# Designing a nanobody against an ABC transporter-related protein

The target is an ABC transporter-related protein from Chlorobiaceae, possibly one domain of a larger chain.

Target sequence: MNCITLKDLHFSYPGTINVFSGLDMQIKDGEKAGITGTNGAGKSTLFLLLMGLLKPQCGTISLWNQSMKTEQDFKQARLKTGFLFQDPDDQLFCPSVEEDIAFALLNRGVRKDEALRKVDAICDRFAIGHLRKRVPFHLSWGQKRLVSLAGILITQPELLLLDEPTAGADERVVSTIVEYLGSYGGTVIISSHDRDFLAATCSSHYHLQESRFESVH

Its site spans helices and loops. It includes a hydrophobic patch (L48, M51, L53, F85) bordered by R78, an acidic cluster (D87, D89, D90), and the aromatic residues F93 and F103.

The binder is a 125-residue nanobody, numbered sequentially rather than by an antibody scheme.

Starting sequence: DVQLVESGGGLVQPGGSLRLSCAASGRTISDDSMGWFRQAPGKAREFVVAINAFGGTRDAVSLEGRFTISRDNAKNTVYLQINSLRPEDTAVYYCASIVGLGSVGSSSAEYYQYWGQGTLVTVSS

Here is the predicted structure of the unmutated complex.
Amino acid sequence: MNCITLKDLHFSYPGTINVFSGLDMQIKDGEKAGITGTNGAGKSTLFLLLMGLLKPQCGTISLWNQSMKTEQDFKQARLKTGFLFQDPDDQLFCPSVEEDIAFALLNRGVRKDEALRKVDAICDRFAIGHLRKRVPFHLSWGQKRLVSLAGILITQPELLLLDEPTAGADERVVSTIVEYLGSYGGTVIISSHDRDFLAATCSSHYHLQESRFESVH
Amino acid sequence: DVQLVESGGGLVQPGGSLRLSCAASGRTISDDSMGWFRQAPGKAREFVVAINAFGGTRDAVSLEGRFTISRDNAKNTVYLQINSLRPEDTAVYYCASIVGLGSVGSSSAEYYQYWGQGTLVTVSS
């Protein structure tokens, strides 16, 4: 069963060169897929298309074998998806770390006391409980990365899209991410130039270049 | 369908202030993240400031806090307050939105789905 299927996908930004001209792609449920490619190959654009934040000129996007035809289709898919942005400052806006991590649960109507218990659990898992009252802006890049990851994982998504998750992170932060992903049962797609990280976390490896998405052996 | 319309641009003197408006139609923006970008002649479009659905804001560090975004969901409108105007602030200013990810405020233009046509701000030298 496929988590993601792209057929003949075409996309360009207004006034620019085509990013994708007939991209085909399949990812199975539970697959841990690593994607490499040069800068400008469209790795971040791919994630934005999968989130429904960009609309292709033509071709089809299917998630969990359901064609994504309307904004409502994507809205439902996003409830099951966690997206880690390349720049953690894009995702961290609250006065405290605790509030940022709880954010998605509170927006879904989870009671505050229950949301805070779930924050406790994920903070323990990432060893970031000491950061809970800190202002996110003042954190190191690696700390921001873990906080962002905690905030997207707290809703227990079925699909993770991780855009350069180790960028700016030290070895301890990277090891924490590797350890978590080793126990994660859902589908993961990681865009990264860090080949050692991809080798440690992913079982399938792909190269994205010139609108081609191809296995790497 | 979704339309963002900027207004309030014009010619201003250095050191002055200006307030831009972005009126949205075809969609209620209360759950959206909104941003302002600008493009000077011959330059790439650059991030100015963003506001998420819950009032959190982020600005470009290089603009030294001179640019403030606010939103009025009842009027379906976003504002940009520009203070201490300089000749290098001369640009077309664009309002943009991220639909469906209201907790996010990005400096990356590629994340924004809808864009206005822009309003010109000219600061005399």
């Amino acid at each position: 069963m496929n988590c993601i299927t792209l057929k003949d996908l075409h996309f360009s930004y207004p006034g620019t060169i085509n990013v994708f001209s007939g991209l085909d792609m399949q990812i199975k449920d539970g697959e841990k897929a690593g994607i490499t490619g040069t800068n400008g190959a469209g790795k971040s654009t791919l994630f934005l298309l999968l989130m429904g934040l960009l609309k292709p000129q033509c071709g089809t996007i299917s998630l969990w074998n359901q064609s994504m035809k309307t904004e409502q289709d994507f809205k439902q898919a996003r409830l099951k998806t966690g997206f880690l942005f390349q720049d953690p400052d894009d995702q961290l806006f609250c006065p405290s770390v605790e509030e940022d991590i709880a954010f998605a649960l509170l927006n879904r109507g989870v009671r505050k006391d229950e949301a805070l218990r779930k924050v406790d659990a994920i903070c323990d898992r990432f060893a970031i409980g000491h950061l809970r009252k800190r202002v996110p802006f003042h954190l190191s890049w690696g700390q921001k990365r873990l906080v962002s990851l905690a905030g997207i994982l707290i809703t227990q998504p079925e699909l993770l899209l991780l855009d350069e998750p180790t960028a700016g992170a030290d070895e301890r932060v990277v090891s924490t991410i590797v350890e978590y992903l080793g126990s994660y049962g859902g589908t993961v797609i990681i865009s990264s130039h860090d080949r050692d990280f991809l080798a440690a976390t992913c079982s399938s490896h792909y190269h994205l270049q010139e609108s081609r998405f191809e296995s790497v052996h | 369908d979704v339309q963002l319309v900027e207004s309030g641009g014009g010619l201003v003197q250095p050191g002055g202030s200006l307030r831009l408006s972005c009126a949205a139609s075809g969609r209620t923006i209360s759950d959206d993240s909104m941003g302002w970008f600008r493009q000077a002649p011959g330059k790439a479009r650059e991030f100015v400031v963003a506001i998420n659905a819950f009032g959190g804001t982020r600005d470009a560090v290089s603009l030294e806090g001179r640019f403030t975004i606010s939103r009025d969901n009842a009027k379906n409108t976003v504002y940009l307050q520009i203070n201490s105007l300089r000749p290098e602030d001369t640009a077309v200013y664009y309002c943009a939105s991220i639909v469906g990810l209201g907790s996010v405020g990005s400096s990356s233009a590629e994340y924004y789905q809808y864009w206005g046509q822009g309003t010109l701000v000219t600061v005399s030298s």

All structures and binding effects here are model predictions, and experiments might disagree. Each mutant is built on and compared with the reference, the best design so far. The first reference is the starting design, which has no reliable placement on the target.

## CDR3 and its partner surface

The first mutant combines F54N in CDR2 with L101Y and Q113A in CDR3, and it ranks better. A defined complex appears, with the binder's Y101 lying against target M51, L53, R78 and F85. Binder N54 meets target F103, and A113 grazes target L53. A broad aromatic ring plausibly suits the hydrophobic patch, but the three replacements share the credit. This mutant becomes the reference.

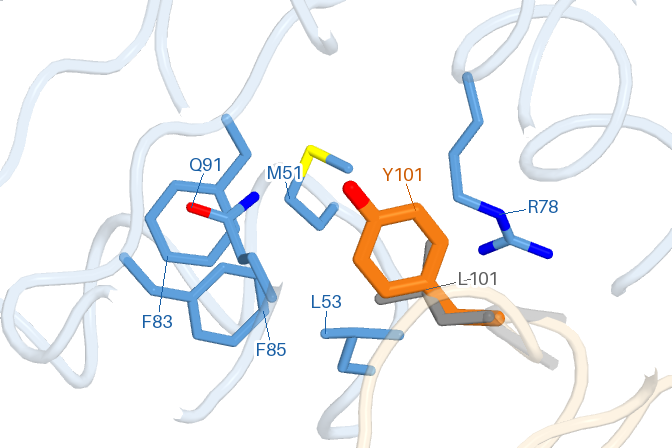
L101Y beside target M51, L53, R78 and F85, with the old side chain gray, the new one orange and target residues blue. Throughout, dashed lines are the polar contacts of just the one model drawn; only those that persist from model to model count as bonds in the text.

With G105E in CDR3, computed binding goes down sharply. The glycine makes a backbone-to-backbone hydrogen bond with target D90, whereas the mutant cannot be placed reliably. A carboxylate this close to the acidic cluster is probably repelled.

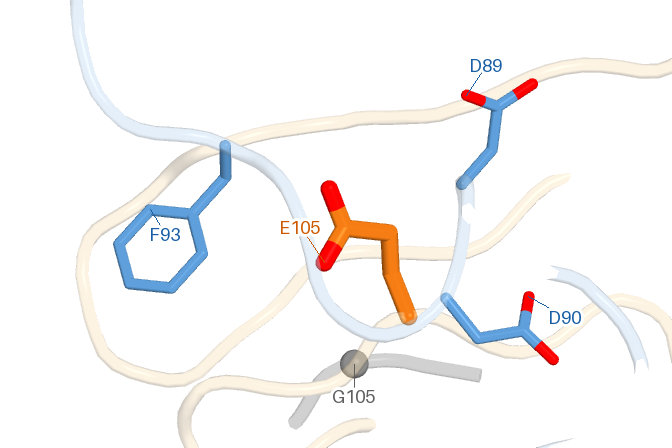
G105E near target D89, D90 and F93.

Pairing N54F in CDR2 with Y111V in CDR3 makes predicted affinity rise greatly. The restored phenylalanine reaches target N107 as well as F103. Valine keeps the tyrosine's contact with target L48 but gives up F85, and binder R58 and S106 lose some packing against target F93 and D90, respectively. Better burial at position 54 or less crowding at 111 could explain the gain. Both replacements enter the reference.

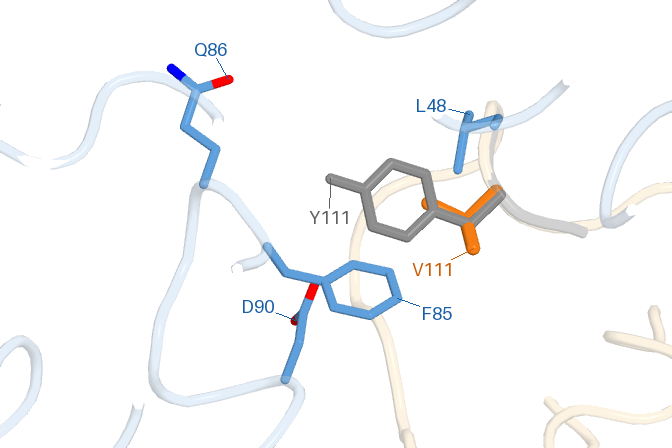
Y111V with target L48, F85, Q86 and D90.

## The acidic cluster and the hydrophobic patch

R58H in CDR2, together with S106R in CDR3, scores far below the reference. Binder R58 forms salt bridges with target D87 and D90, and S106 hydrogen-bonds to D90. The mutant has no dependable pose. Histidine is shorter and mostly neutral, and a new arginine at 106 apparently cannot make up for the one removed.

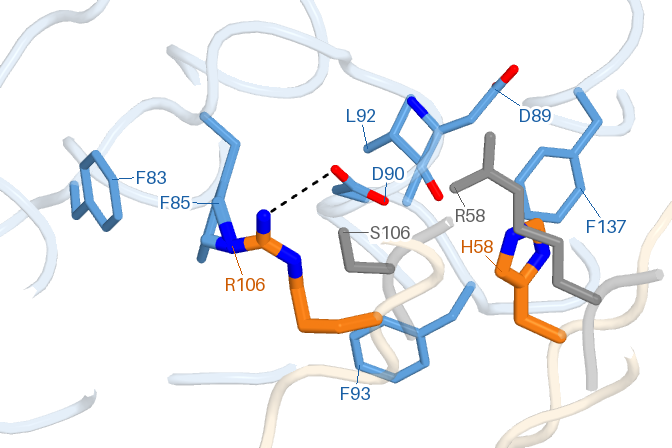
R58H and S106R around target D89, D90 and F93.

The combination of N52L in CDR2 and Y101P is computed to be strongly unfavorable. Binder N52 only brushes target F93, while Y101 covers the hydrophobic patch, and the mutant's placement becomes uncertain. Proline removes the ring and constrains the loop, making it the likelier cause, although N52L is not tested separately.

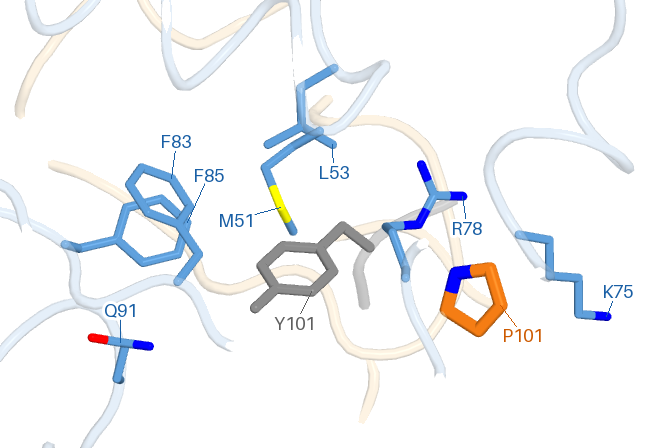
Y101P laid onto the earlier design's pose, near target M51, L53, R78 and F85.

G100N, alone in CDR3, ranks far worse. The backbone hydrogen bond to target R78 survives, asparagine adds one to target E71, and binder S106 and V111 gain packing. These contacts do not explain the loss. Perhaps the loop needs a backbone shape that glycine adopts more easily.

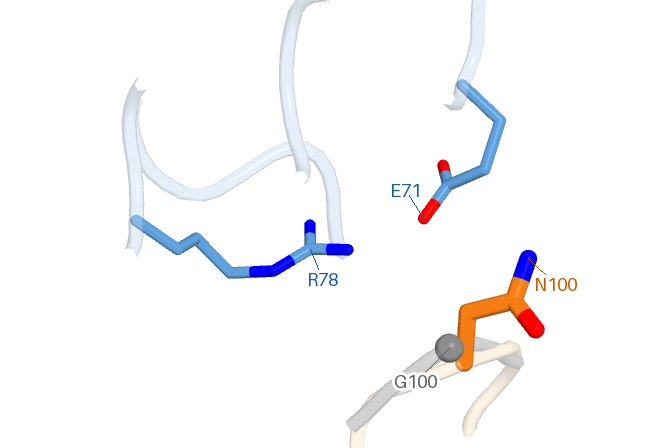
G100N with target E71 and R78.

When F54N, R58D and S106G are combined, predicted affinity falls steeply. No trustworthy pose remains. The replacements remove the ring that meets target F103 and N107, the salt-bridging arginine, and the hydroxyl that meets D90. Aspartate at 58 would also face like charges, so several causes are plausible.

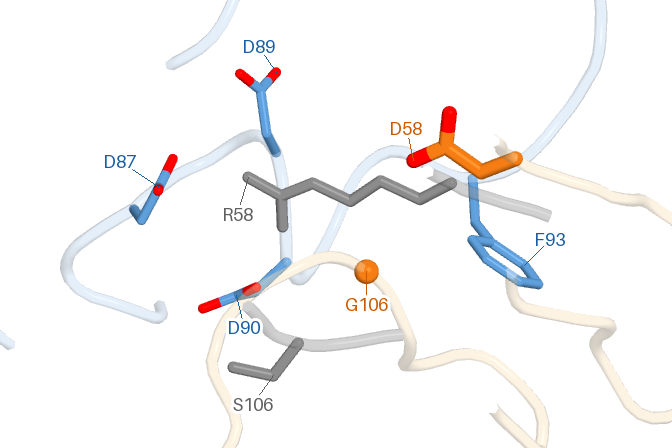
R58D and S106G beside target D87, D89, D90 and F93.

For S106K with V111Y, computed binding goes down by a wide margin. The reference has serine bonded to target D90 and valine against L48, while the mutant lacks a settled position. Tyrosine at 111 belonged to an earlier, well-placed design, which casts some suspicion on lysine. Even beside acidic residues, a long cation may fit less well than a short hydroxyl.

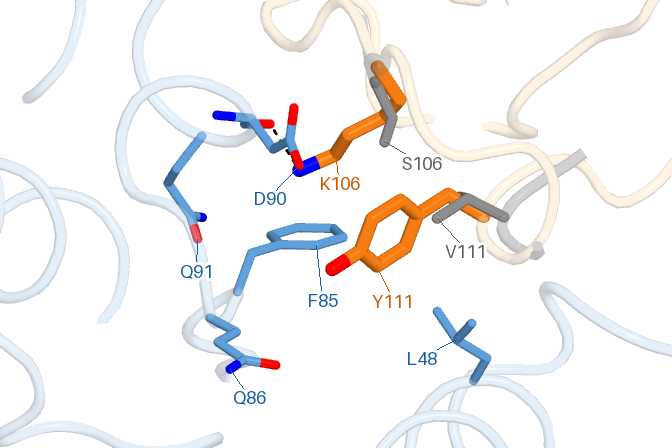
V111Y and S106K near target L48, F85 and D90.

## The aromatic residues and the flanks of CDR3

The binder's S103F, in CDR3, scores below the reference. Serine already touches the target's own F103, and the new ring extends to N107. Binder R58, V61 and S106 gain packing, while V104 loses its contact with target D90. The contacts give no clear reason for the decline, and show that touching more of the target is not always rewarded.

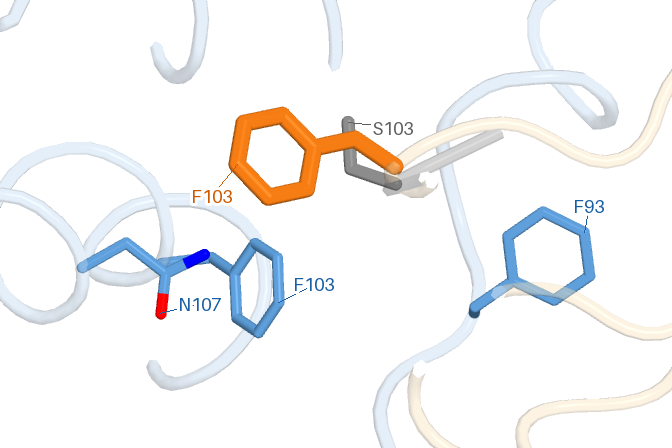
Binder S103F with target F93, F103 and N107.

Adding two rings to CDR3, through I98F and S107F, is computed to be highly unfavorable. Binder I98 only skims target L53, and S107 lightly touches D87 and D90. The mutant is not placed with confidence. Light contact need not mean spare room, and a phenyl group is a poor partner for carboxylates.

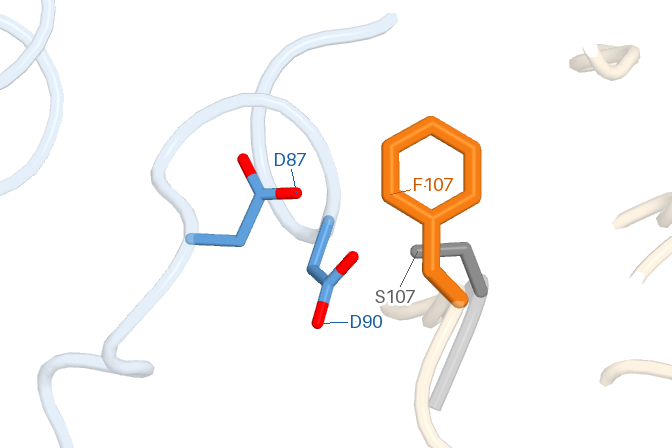
S107F superimposed on the earlier design's pose, beside target D87 and D90.

The triple replacement Y101L, G105R and A113Q ranks far worse. Leucine touches the same target residues as tyrosine. Arginine keeps the backbone bond to target D90, adds hydrogen bonds to the backbones of D89 and L92, and leans on F93. Glutamine bonds to the backbone of target L53, while binder V104 loses contact with D90. The added bonds do not account for the result, and this mutant alone cannot assign the blame.

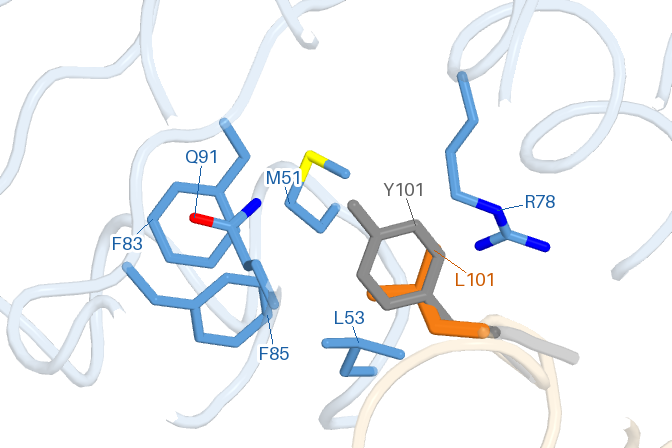
Y101L among target M51, L53, R78 and F85.

## The loop backbone and its charged neighbors

Predicted affinity falls far with R58K and G105P, and the pose becomes unreliable. Lysine retains the charge but may not span target D87 and D90 as arginine's guanidinium does. Proline has no amide hydrogen and restricts the backbone, which could disrupt the bond between binder position 105 and target D90.

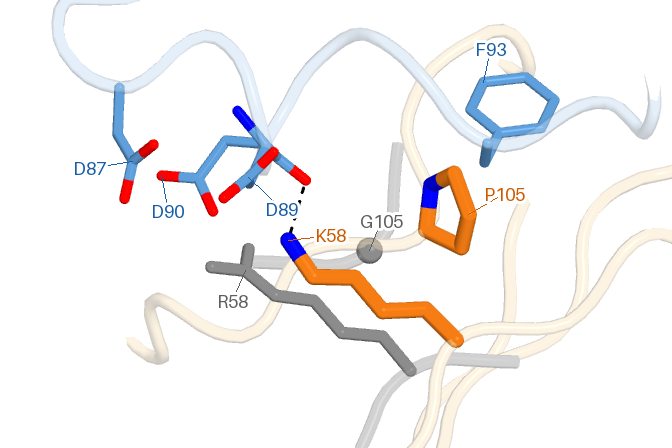
R58K and G105P near target D87, D89, D90 and F93.

A mutant carrying Y101E, S103D and S106N scores well below the reference, by a large gap. It has no convincing placement. Carboxylates replace residues that rest on the hydrophobic patch and on target F103, where burying charge is probably costly. Asparagine also changes the group offered to target D90.

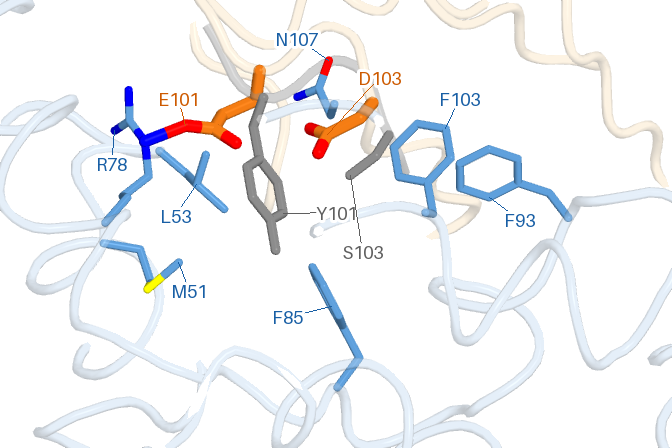
Y101E and S103D with target M51, L53, F85 and F103.

With G105I and A113Q, computed binding goes down heavily. Isoleucine preserves the backbone bond to target D90, though binder V104 loses its contact there. Alanine at 113 only grazes target L53 and L54, whereas glutamine presses against L53 and hydrogen-bonds to the backbones of G52 and L53. Such bonds may not repay the cost of stripping water from an amide.

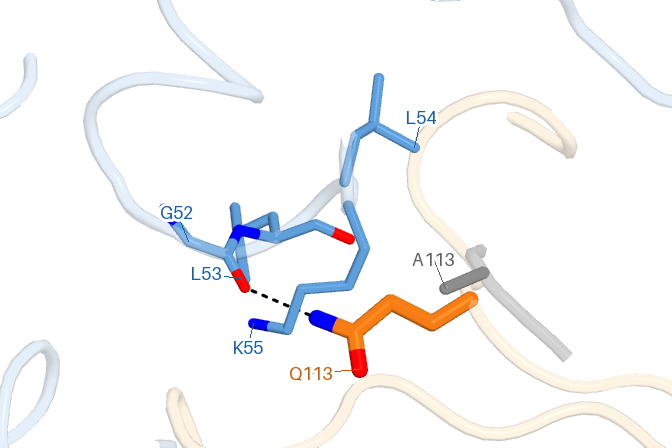
A113Q beside target G52, L53, L54 and K55.

S103Y, G105L and S107A together leave predicted affinity about unchanged. Binder Y103 adds target F93 to its contact with F103. L105 also reaches F93 and keeps the backbone bond to D90, while A107 just touches D90. Gains and losses may cancel, but position 105 evidently has room for a nonpolar side chain.

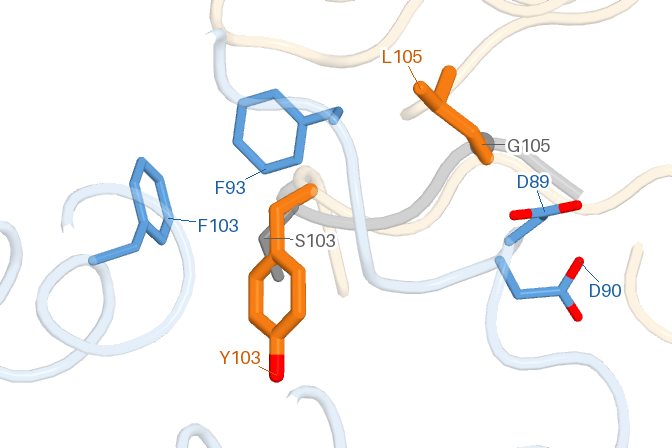
S103Y and G105L with target D89, D90, F93 and F103.

G105I on its own ranks better and becomes the reference. The backbone bond to target D90 persists. Binder S106 now nestles against D90 as V104 lets go, and E110 gains a backbone hydrogen bond to target Y13. Isoleucine gains no contact of its own, so it may act by steadying the loop. This result also identifies A113Q as the harmful partner in the earlier pair, and makes it a suspect in the mutant with Y101L and G105R.

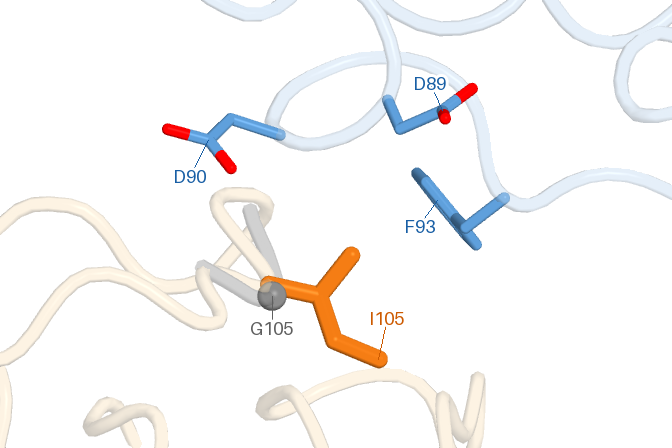
G105I near target D89, D90 and F93.

## The whole interface

The best design is the G105I mutant, which has a confidently modelled interface and ranks far better than the start. It carries L101Y, G105I, Y111V and Q113A, with position 54 back to phenylalanine.

Final sequence: DVQLVESGGGLVQPGGSLRLSCAASGRTISDDSMGWFRQAPGKAREFVVAINAFGGTRDAVSLEGRFTISRDNAKNTVYLQINSLRPEDTAVYYCASIVGYGSVISSSAEVYAYWGQGTLVTVSS

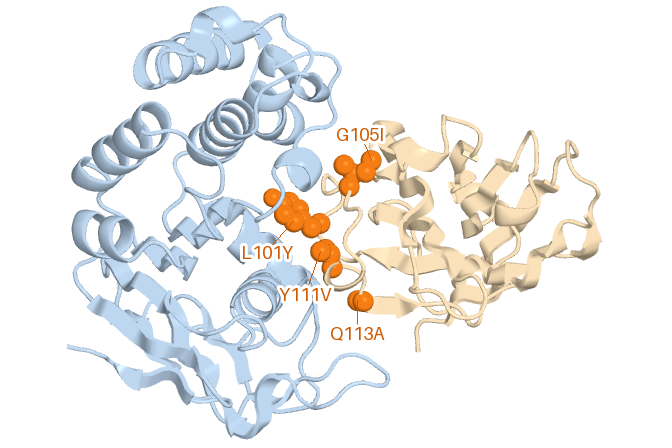
The final complex, with the target pale blue, the binder pale orange and side chains that differ from the start as orange spheres.

On the target's hydrophobic patch, the predictions favor nonpolar cover: binder Y101 over M51, L53 and F85, V104 against F85, and a compact V111 against L48. Binder F54 supplies a ring for target F103 and N107. At the periphery, binder R27 in CDR1 forms a salt bridge with target E71, and E110 meets Y13, though neither position is varied.

At the acidic cluster, the predictions favor arginine at binder position 58, a small hydroxyl at 106, and isoleucine at 105 with its backbone bonded to D90. Every mutant altering 58 or 106 fares much worse, although each carries other replacements too.

The predictions also favor keeping glycine at binder position 100, serine at 103 and alanine at 113. They argue against glutamate at 105, glutamine at 113 and, less directly, prolines in CDR3, charge on the hydrophobic patch and added rings at 98 and 107. Extra contacts alone are a poor guide to computed binding at this site.